# A nanobody against a Streptomyces oxidoreductase

Our target is an SDR family oxidoreductase from Streptomyces, possibly just one domain of it. The site is a strand with neighbouring loops and a helix, mixing charged residues with small nonpolar ones.

Target sequence: MTAPPLSGLRAVVTGGASGIGLAVARMLDAHGVAVAVLDRNADAVPGTLTALRADVGDDASVREAVGAAAATLGGIDILVNNAGIGAAGTVEDNPDDQWHDVLDVNVLGVVRTTRAALPPL

Starting nanobody: DVQLVESGGGLVQPGGSLRLSCAYSGSVPRIRFMDWYRQAPGKERELVAGIYVRSSNYADSTNYADSVKGRFTISRDSAKNTVYLQMNSLKPEDTAVYYCNAELYRDYKQVSYWGQGTQVTVSS

Predicted complex (target, then binder):
């Protein structure tokens, strides 16, 4: 692993339109990796990256987006599960269904994305 | 195919409110994402708010540009096939043509549909 570049590999990055996810996507792209970014908001994605709309909280959305990513890239070698949400506020104020949304996106979202990506990997 | 018709634009004073509507029809069950975009003169089109239609009975997911958080609210009425953008505390910087957008996947390709736009003008 130490010598060859990552050129020619194909990656999917969830939550890749902003923040850490975008930084990861840009770094992979700079190393010659073909990158598809899956995000609810694809507005700021650089033009060399494939941008696909996906909600990791919805299994159907994930299957469609990962399928499109695999078709566009010709397969998937790397999956970066970066998508997530936080719950702003305090323990006293945040209702249980907000915590369920956090767990659904942050935990089950990883499961959904990984499950969809296993066949093309 | 999906058809989108925006309405509710107009002229309003700073601090005022408007509600935009986007009526959608066609391949309705296949729509996953509906967004409001805006484009001011001489500027690039930018995302304002998005609503992500869940395939289950869970609440739809929403997202907002930082510049409109706390002032704008996106919502959906599935019985009327309409997405709304409630715009409060309007500023001159919100002046733009507002476009409704819908996205879905067909044959492993992302497909996007746009309305014709509705003008919002905020002037003193």
């Amino acid at each position: 692993m130490t010598a060859p570049p990552l050129s020619g590999l194909r990656a999917v990055v969830t939550g890749g339109a902003s923040g850490i996810g975008l930084a990861v996507a840009r770094m992979l792209d700079a190393h010659g990796v073909a990158v598809a970014v899956l995000d609810r908001n694809a507005d700021a994605v650089p033009g060399t990256l494939t941008a696909l709309r996906a909600d990791v909280g919805d299994d159907a959305s994930v299957r469609e987006a990962v399928g499109a990513a695999a078709a566009t890239l010709g397969g998937i070698d790397i999956l970066v599960n970066n998508a997530g949400i936080g719950a702003a506020g305090t323990v006293e104020d945040n209702p249980d269904d907000q915590w369920h949304d956090v767990l659904d996106v942050n935990v089950l979202g990883v499961v959904r994305t990984t499950r969809a990506a296993l066949p093309p990997l | 195919d999906v058809q989108l018709v925006e309405s509710g634009g107009g002229l309003v004073q700073p601090g005022g409110s408007l509600r935009l509507s986007c009526a959608y029809s066609g391949s309705v069950p296949r729509i996953r994402f509906m967004d409001w975009y805006r484009q001011a003169p001489g500027k690039e089109r930018e995302l304002v708010a998005g609503i992500y239609v869940r395939s289950s009975n869970y609440a739809d997911s929403t997202n907002y540009a930082d510049s409109v958080k706390g002032r704008f609210t996106i919502s959906r009425d599935s019985a009327k096939n309409t997405v709304y953008l409630q715009m409060n505390s309007l500023k001159p910087e919100d002046t733009a043509v507002y476009y409704c957008n819908a996205e879905l996947y067909r044959d492993y390709k992302q497909v996007s549909y746009w309305g014709q736009g509705t003008q919002v003008t905020v002037s003193s």

Nothing here is measured: every structure and every effect on binding is computed. Numbering runs sequentially along each chain, without an antibody scheme.

At the outset, the binder's Asp35 and Glu103 form salt bridges with target Arg53. CDR2 meets the target's loops around Arg40 and Asp55, while CDR3 reaches the strand and the helix carrying Glu64.

## Trial 1

We check F33M+V53P+Y105K in silico, and it looks like a large downgrade. The binder's Phe33, in CDR1, lies against target Arg53, Ala54 and Asp55. Its Tyr105, in CDR3, covers Leu52, Glu64, Ala65 and Ala68 and hydrogen-bonds to the Arg53 backbone. The variant cannot be placed reliably, perhaps because both rings are gone, or because proline constrains CDR2.

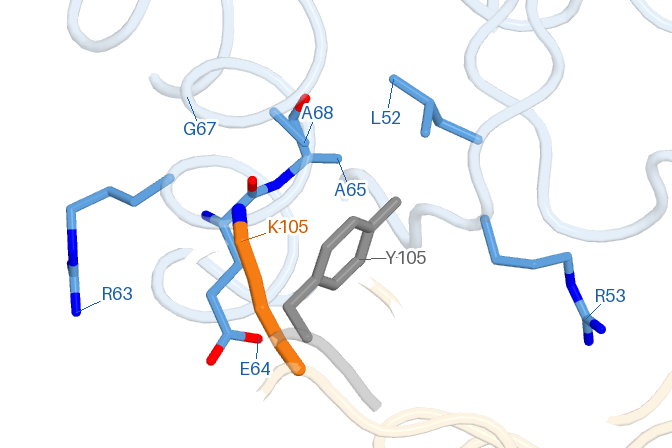
Y105K overlaid on the earlier pose near Leu52, Arg53 and Glu64, with the old side chain gray, the new one orange and target residues blue. Each close-up shows one of several predicted models, with close polar atoms joined by dashes; a bond that most other predictions lack is treated as absent in the text.

## Trial 2

With F33W+D35Y+Y108H, the binder is predicted to bind far less readily. No dependable pose emerges. CDR1 gives up the Asp35 salt bridge and gains bulk beside target Arg53, which may crowd it. The binder's Tyr108, which rests on Gly67 and Ala71, also changes, so we cannot separate the causes.

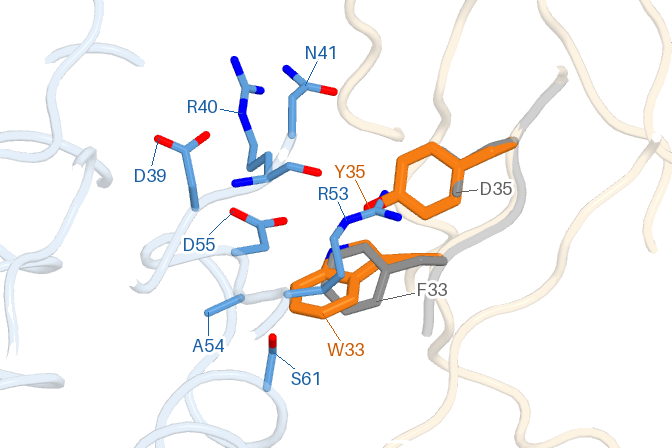
F33W+D35Y overlaid on the earlier pose near target Arg53, Ala54 and Asp55.

## Trial 3

In the Y52R+Y108G+Q110E variant, the modelled bond with the target is much weaker than in the best design so far. The binder's Tyr52 leans on target Arg40, where another arginine could be repelled. Its Gln110 hydrogen-bonds to the backbone of Ala51 and Arg53, and glutamate lacks that amide donor. With no trustworthy pose, these remain inferences.

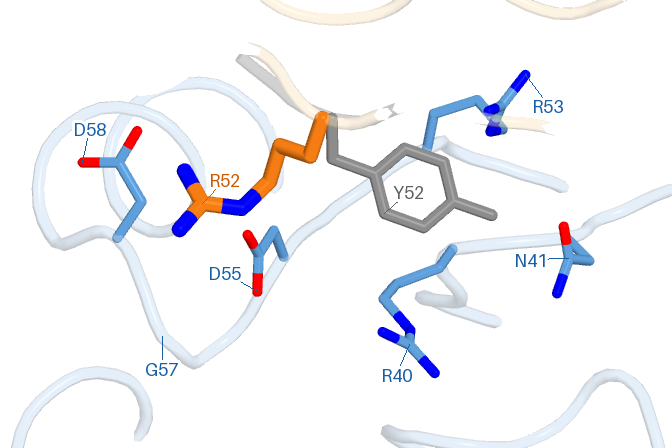
Y52R overlaid on the earlier pose near target Arg40 and Asp55.

## Trial 4

Judged against the best design so far, F33M+Y52F+S55N has a far looser predicted hold. Its placement is uncertain. Tyr52 hydrogen-bonds to the target's Arg40 backbone and Ser55 to Asp58, so losing their hydroxyls may unsettle CDR2, though the Phe33 ring goes too.

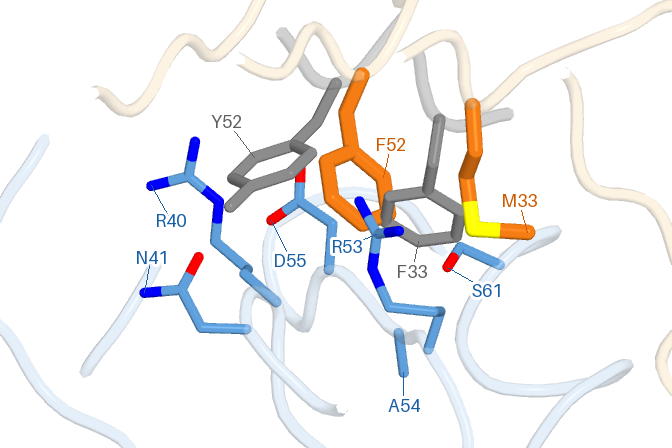
Y52F+F33M near target Arg40, Arg53 and Asp55.

## Trial 5

With the best design so far as baseline, D35I+E103L+Y105L sharply lowers predicted affinity. No convincing complex forms. Target Arg53 loses its acidic partners, plausibly leaving a charge uncompensated among hydrocarbons, and leucine cannot reproduce Tyr105's hydroxyl or broad face.

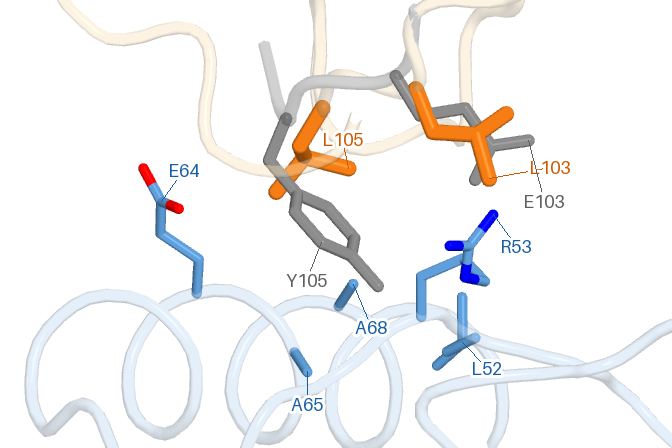
Y105L+E103L overlaid on the earlier pose near target Leu52, Arg53 and Glu64.

## Trial 6

Given R32P+Y105W+Q110Y, the binder is expected to bind much worse. Proline removes Arg32's salt bridge with target Glu64, and larger rings at 105 and 110 may not fit beside Leu52. The pose is too doubtful to tell.

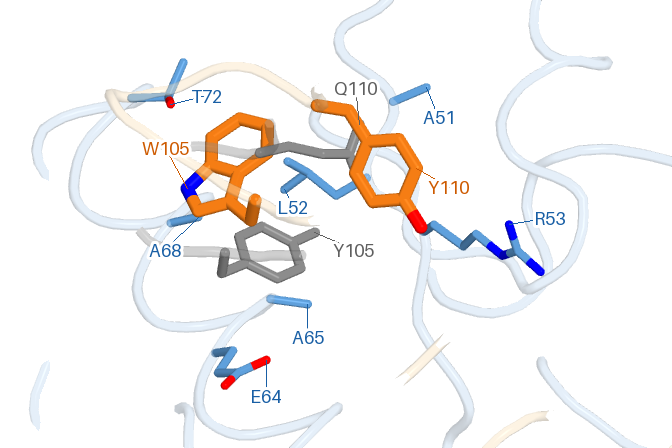
Y105W+Q110Y near target Ala51, Leu52 and Arg53.

## Trial 7

Checked in silico, S56T+Y58K+E103Q looks like a wash. The binder's Gln103 hydrogen-bonds to target Arg53 in place of the salt bridge, suggesting that this acid is dispensable. In CDR2, Thr56 only grazes Asp58, and Lys58, like the tyrosine before it, finds no lasting partner. Gln110 loses its bond to Ala51. We stay with the starting design.

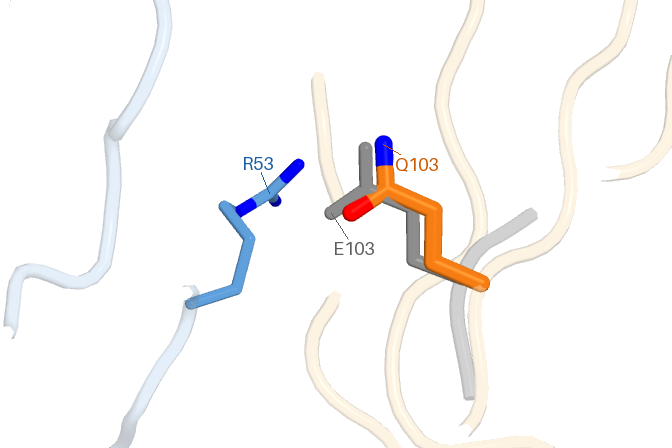
E103Q beside target Arg53.

## Trial 8

Carrying F33L+E103L+Y108A, the binder is predicted to engage the target far less readily. It has no well-defined pose. Smaller side chains may cover less of the target's Arg53 to Asp55 stretch and its helix, and Leu103 offers Arg53 no polar partner.

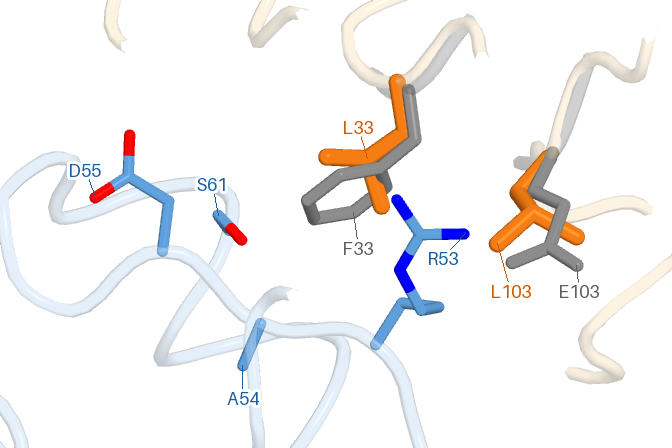
F33L+E103L overlaid on the earlier pose near target Arg53, Ala54 and Asp55.

## Trial 9

In the R54K+E103K+Q110E variant, the computed bond is much weaker than in the best design so far. The binder's Arg54 pairs with target Asp55, and lysine preserves that charge. No pose is credible, but likelier suspects are Lys103, a positive charge aimed at Arg53, and the lost amide at 110.

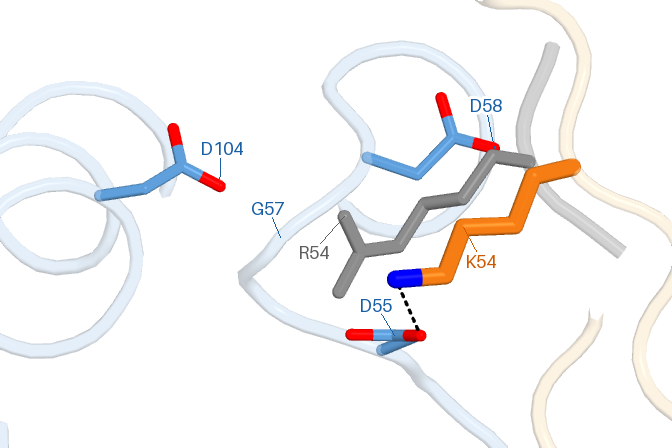
R54K near target Asp55, Gly57 and Asp58.

## Trial 10

Against the best design so far, Y52A+R54F+Q110E is predicted to hold far more loosely. Its position is unresolved. The mutations remove the ring against target Arg40, the charge facing Asp55 and the donor to the strand, and any of these could matter.

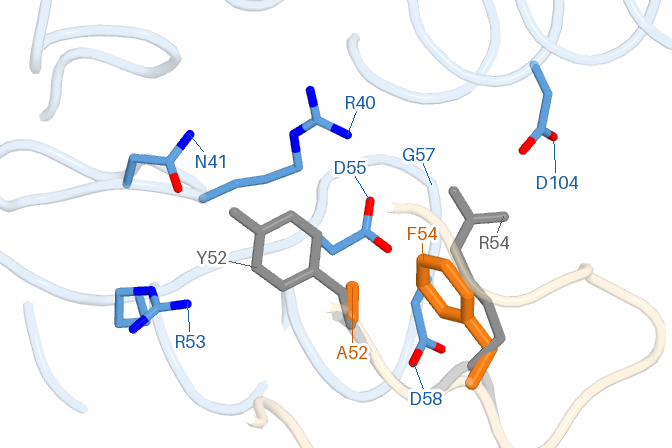
R54F+Y52A overlaid on the earlier pose near target Arg40 and Asp55.

## Trial 11

From the same baseline, E103Y+Y105H+Y108F greatly lowers predicted affinity. All three CDR3 positions are now aromatic, yet no reliable arrangement appears. Histidine may be too short to bridge strand and helix as Tyr105 does, but nothing isolates that effect.

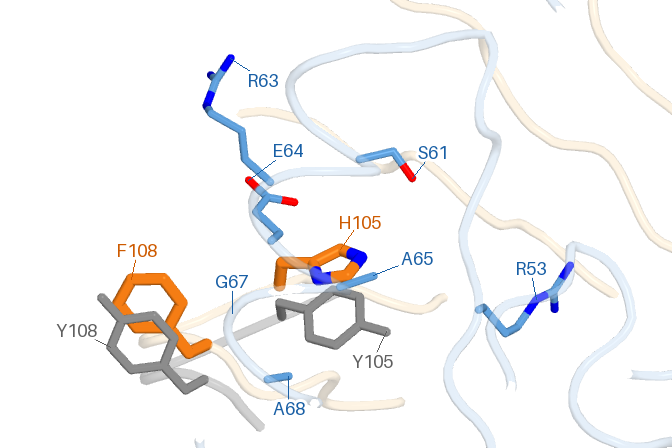
Y105H+Y108F near target Arg53, Glu64 and Ala68.

## Trial 12

If we give the binder E103Q+Y108G+Q110L, it will likely bind much worse. We get no firm pose. Gln103 was tolerated in trial 7, so suspicion falls on Gly108, which has no side chain to lay on the target helix, or Leu110, whose side chain cannot hydrogen-bond to the strand.

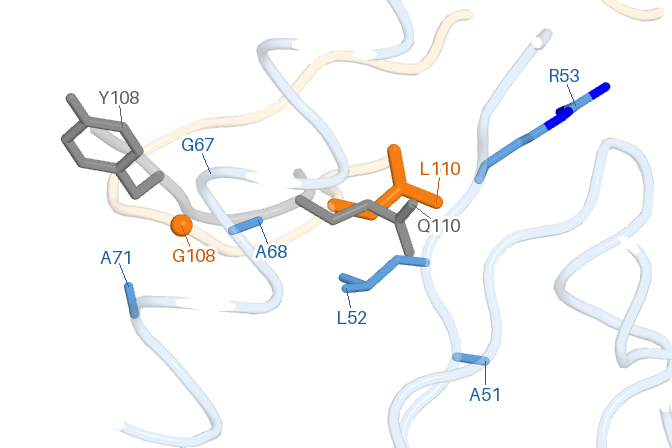
Q110L+Y108G near target Leu52, Arg53, Gly67 and Ala71.

## Trial 13

We check Y58K+E103Q+Q110L in silico, and it looks like an upgrade. The binder's Lys58 now forms a salt bridge with target Asp104 and hydrogen-bonds to the Gly57 backbone, despite the like charge of Arg112 nearby. Gln103 hydrogen-bonds to Arg53, and Tyr108 adds contact with Ala68. Leu110 gives up the strand bonds and merely brushes Arg53.

The lysine's reach may explain the gain, though it found no partner in trial 7. The comparison with trial 12 also makes Gly108 the likelier problem there. This becomes the best design so far.

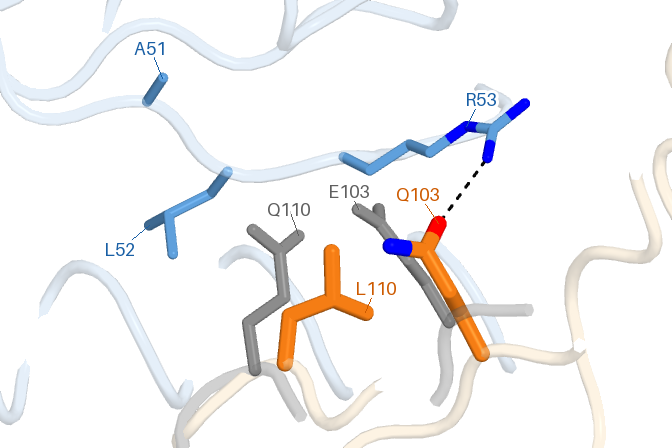
Q110L+E103Q beside target Ala51, Leu52 and Arg53.

## Trial 14

Add P29S+R54K+Y108H, and the binder is predicted to bind more readily. Lys54 keeps the salt bridge with target Asp55 but sheds arginine's contacts with Gly57 and Asp58. His108 covers Gly67, Ala68 and Ala71 just as tyrosine did, and position 29 in CDR1 stays off the target. These contacts do not explain the gain. We carry all three mutations forward.

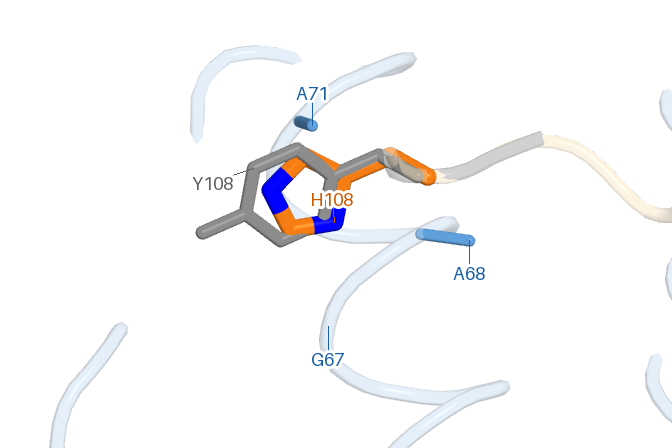
Y108H against target Gly67, Ala68 and Ala71.

## Trial 15

In the Y52L+K54N+H108A variant, the modelled bond is weaker than in the best design so far. Leu52 keeps contact with target Asp55 but trades Arg40 for Asp58. Asn54 loses the Asp55 salt bridge, Ala108 reaches only Ala68, and Lys58 parts from Asp104. New contacts, from binder Ser56 to Asp58 and Tyr37 to Asp43, apparently do not compensate. We keep the trial 14 design.

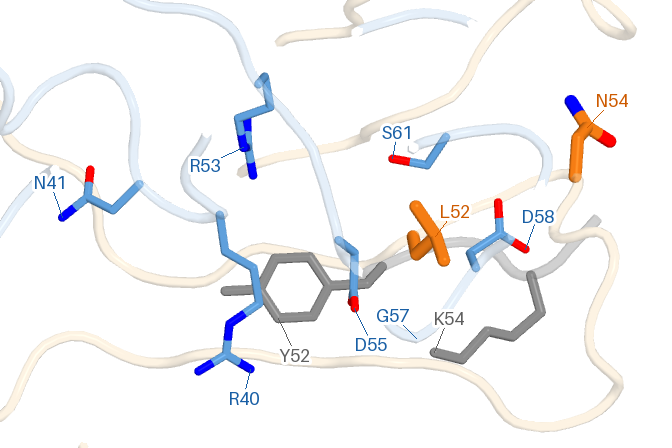
Y52L+K54N near target Arg40, Asp55 and Asp58.

## Trial 16

Judged against the best design so far, Y52W+S55R+Y105D has a much looser computed hold. It cannot be positioned with confidence. Tryptophan and arginine may crowd the target's loops, displacing Ser55's bonds to Asp58, while Asp105 swaps a ring for a negative charge near Glu64.

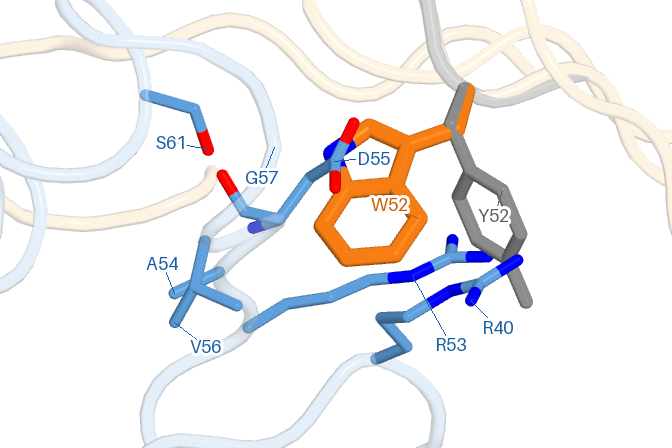
Y52W overlaid on the earlier pose near target Arg40 and Asp55.

## Trial 17

Relative to the best design so far, G50M+Q103F+L110Q raises predicted affinity. Restored Gln110 again hydrogen-bonds to the target backbone at Ala51 and Arg53, and touches Leu52. Phe103 trades a hydrogen bond for packing against Arg53, whose flat, charged group can suit an aromatic face. Met50 in CDR2, where glycine made no steady contact, lightly meets Arg53, and Phe33 gains contact with Asp55. We keep all three without being able to divide the credit.

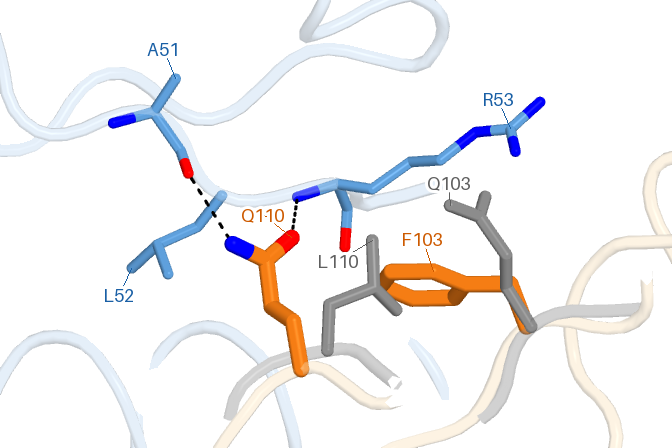
L110Q+Q103F beside target Ala51, Leu52 and Arg53.

## What this target wants

The trial 17 design is best overall, with a confidently modelled interface and far better predicted binding than the start. It carries P29S+G50M+R54K+Y58K+E103F+Y108H.

Final nanobody: DVQLVESGGGLVQPGGSLRLSCAYSGSVSRIRFMDWYRQAPGKERELVAMIYVKSSNKADSTNYADSVKGRFTISRDSAKNTVYLQMNSLKPEDTAVYYCNAFLYRDHKQVSYWGQGTQVTVSS

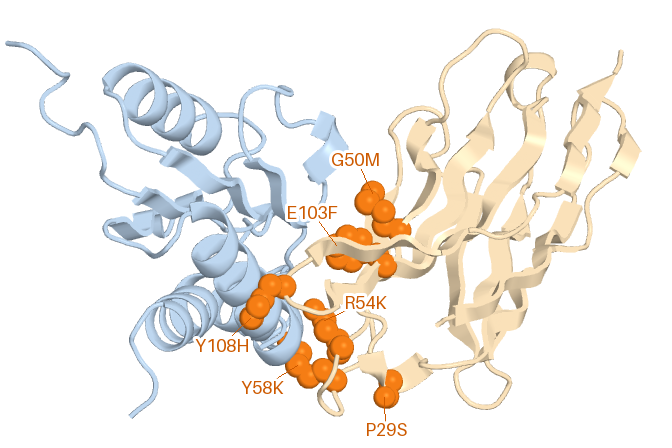
The final complex, with the target pale blue, the binder pale orange and side chains that differ from the start as orange spheres.

The predictions favor surrounding target Arg53 with an acid at binder position 35 and phenylalanines at 33 and 103, although glutamate and glutamine also serve at 103. They favor Tyr105 spanning strand and helix, and a ring at 108, histidine or tyrosine, over Gly67, Ala68 and Ala71. Gln110 suits the strand's backbone, though leucine is tolerated.

Around that centre, the favored design sets positive charges against the target's acids: Arg32 with Glu64, Lys54 with Asp55 and Lys58 with Asp104. The binder's Tyr52 rests on Arg40, Ser55 hydrogen-bonds to Asp58, and framework Tyr37 hydrogen-bonds to Asp43.

The predictions argue against replacing Phe33, Asp35, Tyr52 or Tyr105, shrinking 108 to alanine or glycine, putting glutamate at 110, or aiming like charges at Arg40, Arg53 or Glu64. Since mutations always come in groups here, each of these preferences is an inference.